# Stepwise changes to a minibinder against a response regulatory domain

The target is a response regulatory domain-containing protein from the Bacteroidota/Chlorobiota group.

Target sequence: MEEGKGLKILLVENDELNIKFVKIVLDRLGHNTDIATNGLVGVDLFKKNDYDLVLMDLEMPELNGIDATLQIREHENKNKLSRVKIIAVTAYAMDTDRQSCFDAGMNDFLAKPFLVEELIELINKHFYDSNEFISNILVNNN

Starting binder, a 65-residue minibinder: DIEELYENFIMFMSVFRRFRDDPEDLREIFEILEERLEREIPETGDEEAREILEMLRELFAELSR

The site on the target includes a helical face with nonpolar Leu17, Phe21, Ile24 and Val25, bordered by charged Asp15, Glu16, Lys20 and Arg28. Beside it, a loop from Pro113 to Leu115 leads into a helix bearing Val116 and Glu117. The binder meets this surface with its first two helices and the loop between them.

All structures and binding changes described here are computed, and none is confirmed by measurement. Each step is compared with the parent, the best design up to that point.

## Step 1. I10V and F12L

For I10V with F12L, the model expects binding to fall. Both changes shrink side chains on the binder's first helix. Ile10 rests on target Pro113, whereas Val10 has no steady contact, and Leu12 still meets target Phe21 but without an aromatic ring. Reduced nonpolar coverage is a plausible cause, and the parent is kept.

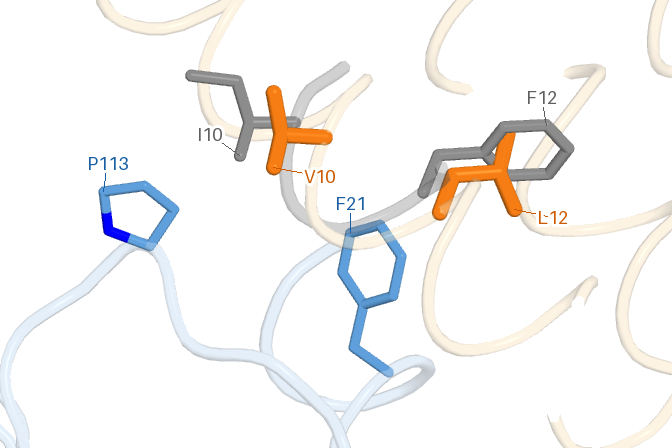
I10V and F12L near target Phe21 and Pro113, with old side chains in gray, new ones in orange and target residues in blue. Dashes in these pictures mark polar contacts in a single prediction; the discussion ignores those that don't recur across predictions.

## Step 2. M11A and I29Y

The M11A/I29Y variant is predicted to bind worse and is set aside. Binder Met11 spans target Phe21, Pro113 and Phe114, while Ala11 only grazes Phe21. On the second helix, Tyr29 adds target Ile24 to the Leu17, Lys20 and Phe21 contacts of Ile29, but binder Phe12 loses Phe21. Either a gap at position 11 or crowding at 29 could be responsible.

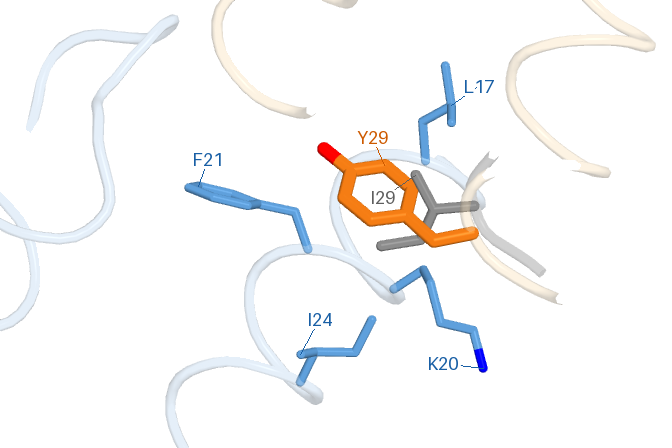
I29Y beside target Leu17, Lys20, Phe21 and Ile24.

## Step 3. R36A and L56A

With R36A and L56A, the binder is predicted to associate less readily than the parent, which stays. Arg36, on the second helix, forms a salt bridge with target Asp15 and lies against Leu17; alanine does neither. Binder position 56, on the third helix, has no steady target contact either way. The lost arginine is the more direct explanation, although an effect of L56A on the fold is possible.

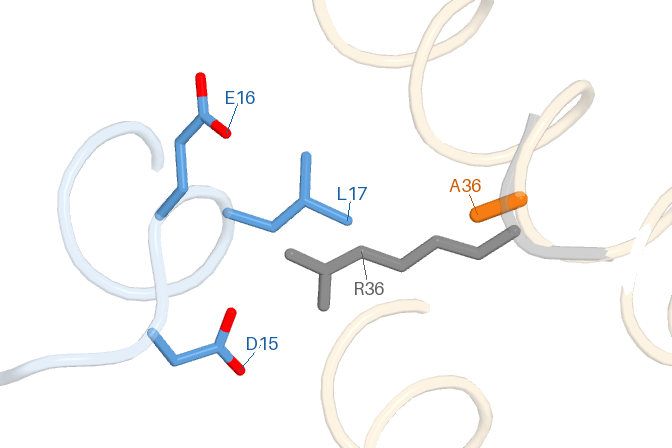
R36A with target Asp15, Glu16 and Leu17.

## Step 4. V15L and R17Y

For V15L with R17Y, the model expects binding to hold, and the parent remains. On the first helix, Val15 touches target Val116, and the longer Leu15 also reaches Phe21 and Ile24. Binder Arg17 only brushes target Glu117, and Tyr17 has no steady partner. The wider nonpolar contact brings no evident gain in this pairing.

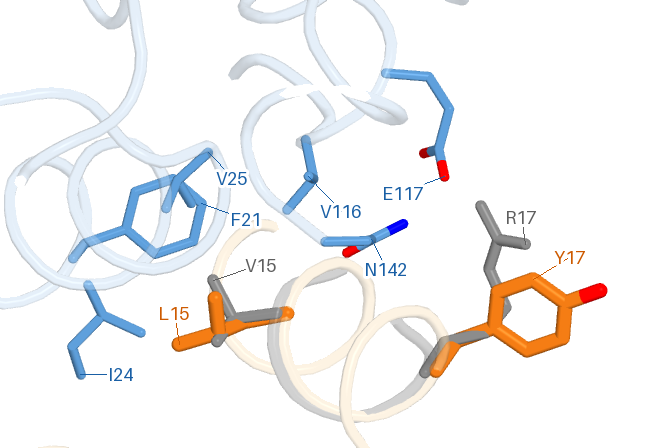
V15L and R17Y among target Phe21, Ile24, Val25, Val116, Glu117 and Asn142.

## Step 5. R17Q and I29V

The R17Q/I29V variant is expected to bind about as well as the parent and is not adopted. Binder Gln17 gives up the marginal contact with target Glu117. Val29 keeps the contacts of isoleucine with target Leu17, Lys20 and Phe21, suggesting that a slightly smaller branched side chain is sufficient here.

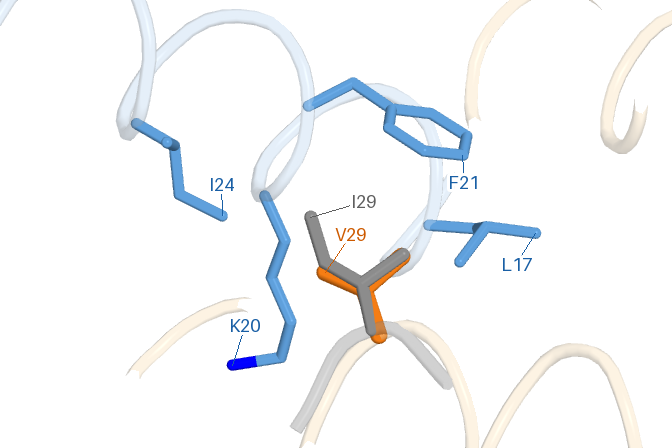
I29V against target Leu17, Lys20, Phe21 and Ile24.

## Step 6. F19W and I29M

F19W with I29M gives a binder predicted to associate about as readily as the parent, which is retained. In the binder's loop, Phe19 covers target Ile24, Val25, Arg28 and Val116; Trp19 keeps all but Ile24. Flexible Met29 adds Ile24 to the contacts of Ile29, so the changes may offset each other.

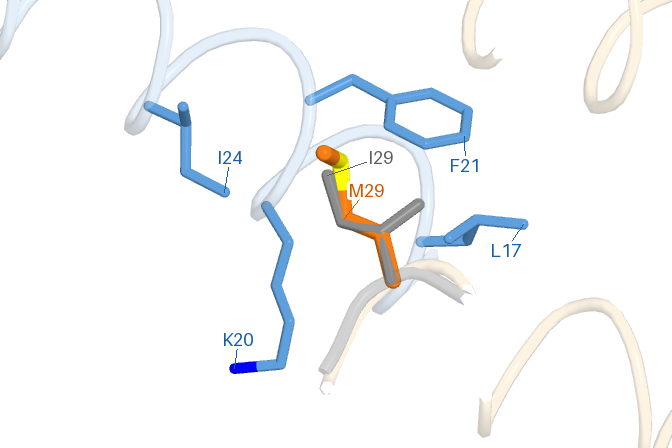
I29M next to target Leu17, Lys20, Phe21 and Ile24.

## Step 7. M11Q and E38I

For M11Q with E38I, the model expects binding to rise. Like methionine, binder Gln11 lies against target Phe21 and Phe114, and although it loses Pro113 here, its amide hydrogen-bonds to the Phe114 backbone. Position 38, on the second helix, has no steady target contact before or after. Target Arg28 exchanges its salt bridge with binder Asp25 for one with Asp21.

The new hydrogen bond plausibly helps by satisfying an exposed backbone group, though E38I may also contribute. Both changes are carried forward.

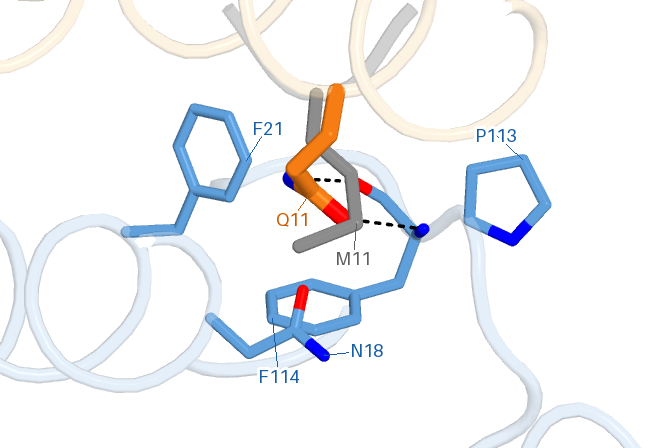
M11Q with target Asn18, Phe21, Pro113 and Phe114.

## Step 8. V15L and I32K

The V15L/I32K variant is predicted to bind worse and is discarded. On the second helix, Lys32 keeps the contacts of Ile32 with target Glu16, Leu17 and Lys20 and adds a salt bridge to Glu16. Binder Leu15 reaches target Val116 as well as Phe21 and Ile24. However, binder Phe12 loses target Phe21, and Phe19 loses Ile24 and Val116. The new charge pair apparently fails to offset the disturbed aromatic packing.

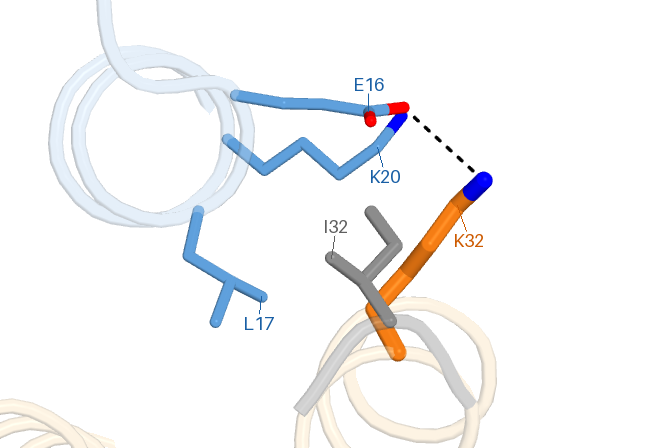
I32K near target Glu16, Leu17 and Lys20.

## Step 9. E7D and D21E

With E7D and D21E, the binder is predicted to associate less readily, so the parent stands. Asp7, on the first helix, still touches target Pro113, but binder Gln11 loses its hydrogen bond and packing with target Phe114. In the binder's loop, Glu21 lacks the salt bridge from Asp21 to target Arg28, which binder Asp25 takes over. Both changes preserve charge, so altered side-chain length probably matters.

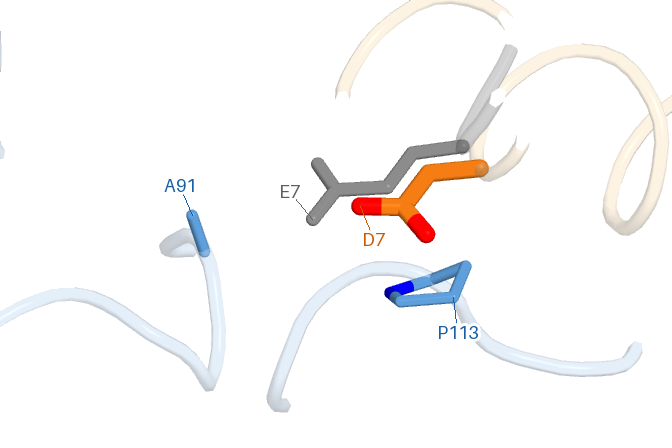
E7D beside target Ala91 and Pro113.

## Step 10. F19W and L33F

For F19W with L33F, the model expects binding to fall, and neither is kept. Binder Trp19 again misses target Ile24. On the second helix, Phe33 meets target Leu17 as Leu33 does, but binder Ile29 loses that contact and Asp21 loses target Arg28. Since F19W is tolerated in step 6, suspicion falls on the ring at position 33, although the parent and partner change differ.

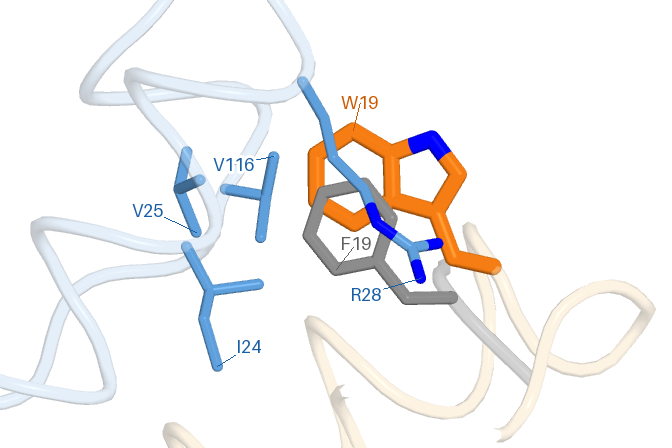
F19W among target Ile24, Val25, Arg28 and Val116.

## Step 11. E4R and N8Q

The E4R/N8Q variant is predicted to bind better and becomes the parent. Near the start of the first helix, Glu4 places a negative charge close to target Asp15, and Arg4 turns this into a salt bridge. Binder Asn8 touches only target Leu17, whereas the longer Gln8 also reaches Phe21 and hydrogen-bonds to Asp15 and Asn18. Both changes complement this polar edge, and their contributions cannot be separated.

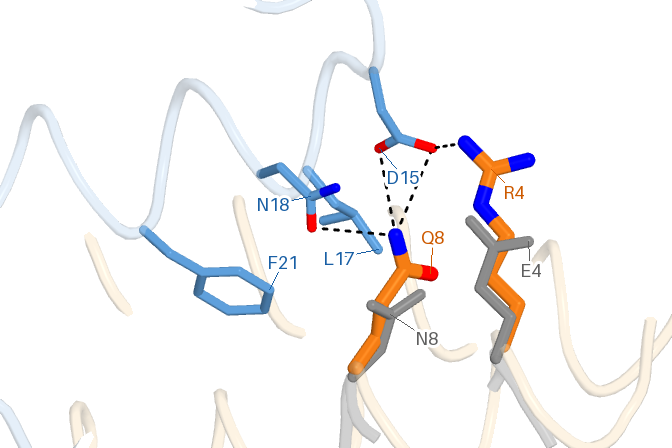
E4R and N8Q facing target Asp15, Leu17, Asn18 and Phe21.

## Step 12. I29F and R36A

I29F with R36A gives a binder predicted to associate far less readily, and the parent is unchanged. Ala36 again loses target Asp15 and Leu17. Binder Phe29 adds target Leu17 and Ile24 to the Lys20 and Phe21 contacts of Ile29, yet on the first helix Gln8 loses target Phe21, Ile10 loses Pro113 and Gln11 loses packing with Phe114. The ring may be pushing that helix out of place.

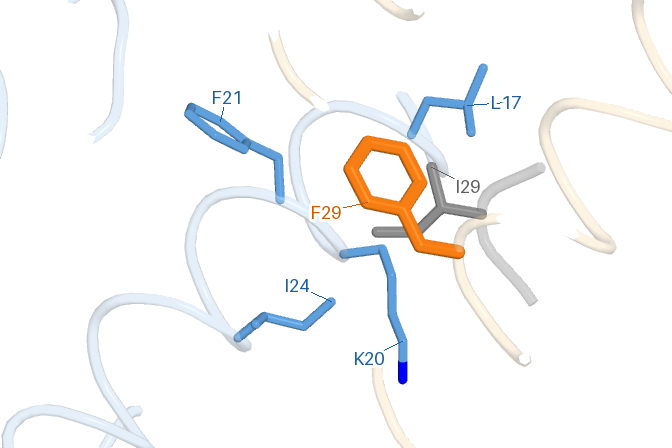
I29F against target Leu17, Lys20, Phe21 and Ile24.

## Step 13. D21E and L63F

For D21E with L63F, the model expects binding to fall, and both are dropped. Neither binder position, in the loop or the third helix, has a steady target contact before or after in this comparison. Target Val116 trades binder Phe19 for Val15, which leaves target Ile24, but the contacts offer no clear explanation.

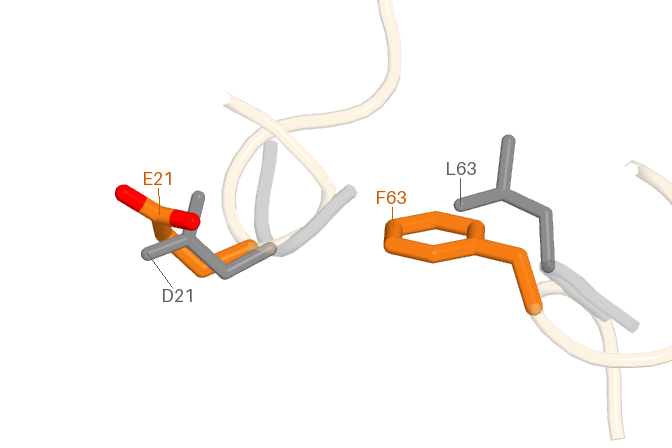
D21E and L63F, with no target residue near enough to be drawn.

## Step 14. F12L and I29F

The F12L/I29F variant is predicted to bind far worse and is not retained. Binder Leu12 loses the contact of Phe12 with target Phe21, while Phe29 gains target Leu17. Binder Gln8 again leaves target Phe21, and Ile10 and Gln11 both leave Pro113. The resemblance to step 12 suggests that Phe29 disturbs the first helix, with the missing ring at position 12 possibly adding to the cost.

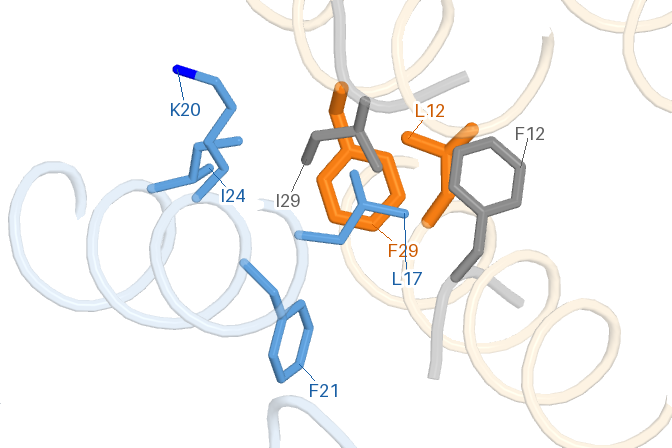
F12L and I29F around target Leu17, Lys20, Phe21 and Ile24.

## Step 15. R17K and R36D

With R17K and R36D, the binder is predicted to associate far less readily, so the parent stays. Binder position 17 has no steady target contact as arginine or lysine. Asp36 loses the salt bridge to target Asp15, only skims Leu17, and brings negative charge toward an acidic edge. Given the earlier tolerance at position 17, this charge reversal is the likelier cause.

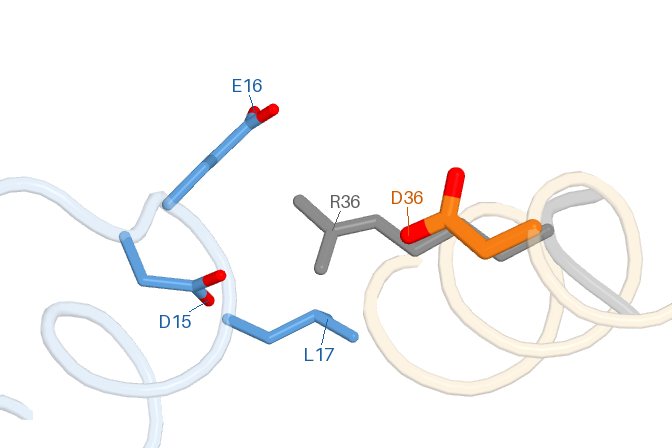
R36D near target Asp15, Glu16 and Leu17.

## Step 16. E7M and D25G

For E7M with D25G, the model expects binding to rise, and both are carried forward. Binder Glu7 touches target Lys112 and Pro113; Met7 keeps only Pro113, whose nonpolar ring may suit methionine better. On the second helix, Gly25 retains little of the contact between Asp25 and target Ile24, which binder Ile29 now reaches. Binder Arg18 gains target Glu117, while Asp22 loses its salt bridge to target Arg28. Removing carboxylates from beside nonpolar surface may help, but neither change is tested alone.

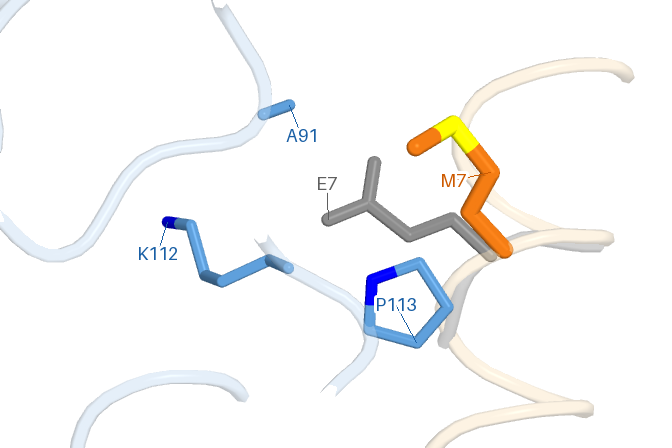
E7M with target Ala91, Lys112 and Pro113.

## Step 17. V15M and I29F

The V15M/I29F variant is predicted to bind far worse and is set aside. Binder Met15 reaches beyond target Ile24, the partner of Val15, to Phe21 and Val116. Binder Phe29 gains target Leu17 but loses Lys20 and Ile24. Once more, binder Gln8 leaves target Phe21 and Ile10 leaves Pro113, and Gln8 also loses its hydrogen bond to Asn18. The larger side chains may crowd the area around target Phe21.

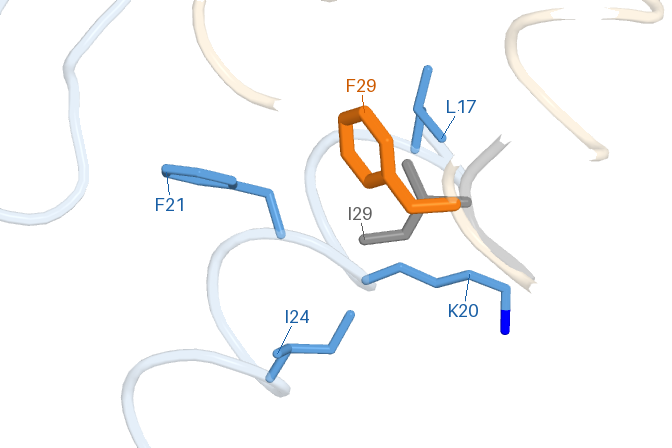
I29F beside target Leu17, Lys20, Phe21 and Ile24.

## Step 18. V15M and D21E

V15M with D21E gives a binder predicted to associate far less readily, and the parent is kept. Binder Met15 adds target Phe21, while Glu21 forfeits the salt bridge to target Arg28. Binder Phe19 loses target Ile24, Arg18 loses packing with Glu117, and Arg36 loses Leu17. Methionine may displace its neighbours, though D21E also accompanies earlier predicted declines.

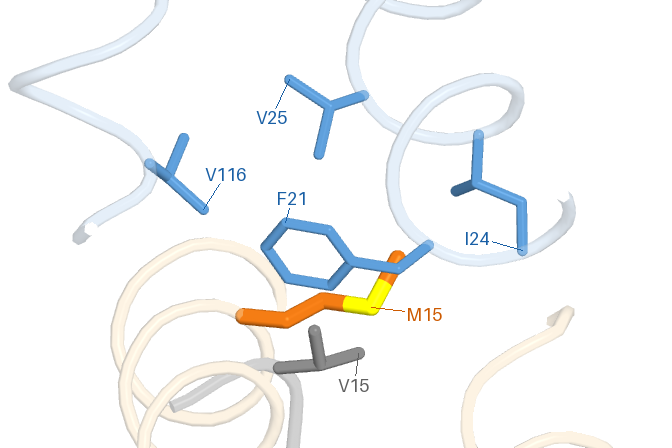
V15M among target Phe21, Ile24, Val25 and Val116.

## Step 19. V15M and L33F

For V15M with L33F, the model expects binding to fall sharply, and neither is adopted. Binder Met15 adds target Phe21 and Val25, and Phe33 keeps target Leu17. Binder Gln11 loses target Pro113, and Arg18 again loses packing with Glu117. V15M accompanies a large predicted decline with each of its partner changes, suggesting that methionine fits poorly here, although those partners also fare badly elsewhere.

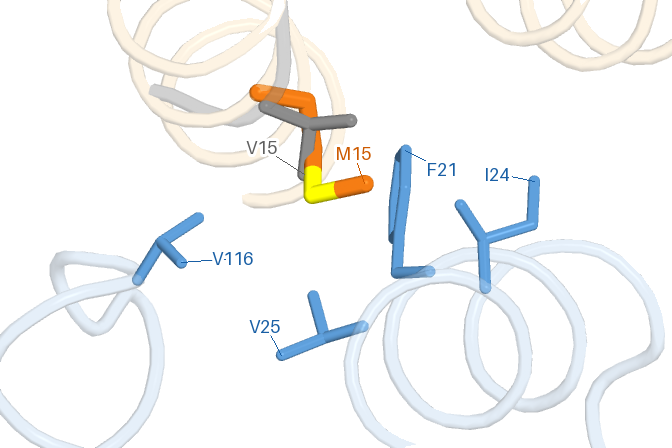
V15M facing target Phe21, Ile24, Val25 and Val116.

## The final design

The best design is the variant from step 16, which carries E4R, E7M, N8Q, M11Q, D25G and E38I. It is predicted to bind far better than the starting binder, and its interface is modelled with confidence.

Final sequence: DIERLYMQFIQFMSVFRRFRDDPEGLREIFEILEERLIREIPETGDEEAREILEMLRELFAELSR

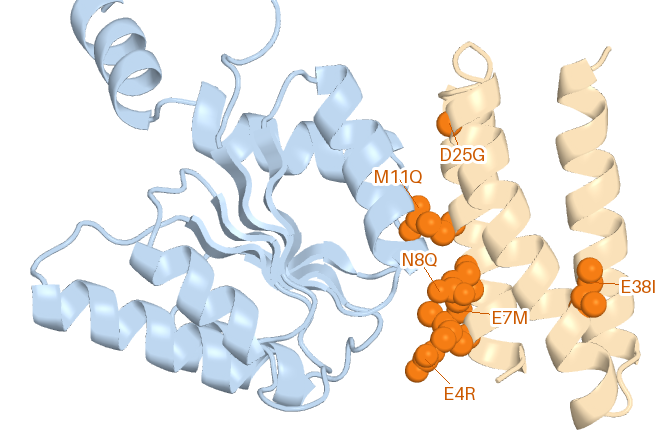
The final complex, with the target in pale blue, the binder in pale orange and side chains that differ from the start as orange spheres.

## What the predictions favor at this site

Because changes come in pairs, preferences at single positions are inferences. Over target Leu17, Phe21 and Ile24, the predictions favor closely fitting nonpolar side chains: binder Phe12, Val15, Ile29, Ile32 and Leu33, with Phe19 extending to target Val25 and Val116. Valine or methionine appears tolerated at position 29, as do leucine at 15 and tryptophan at 19 in some pairings.

Around this core, they favor glutamine at binder position 8, hydrogen-bonding to target Asp15 and Asn18, and at 11, hydrogen-bonding to the target Phe114 backbone. Binder Met7 and Ile10 cover target Pro113, and Ser14, never varied, hydrogen-bonds to the target Val116 backbone.

At the edges, they favor complementary charge, especially binder Arg36 opposite target Asp15. Arg4 removes a like-charge pairing there, although its salt bridge is not steady in the final model. Binder Asp21, Arg18 and Glu28 pair with target Arg28, Glu117 and Lys20, respectively.

The predictions argue against aromatic rings at binder positions 29 and 33, methionine at 15, leucine at 12, glutamate at 21, and alanine or aspartate at 36. A larger side chain often gains contacts of its own while its neighbours lose theirs, so the favored designs are those that keep both helices seated on the target.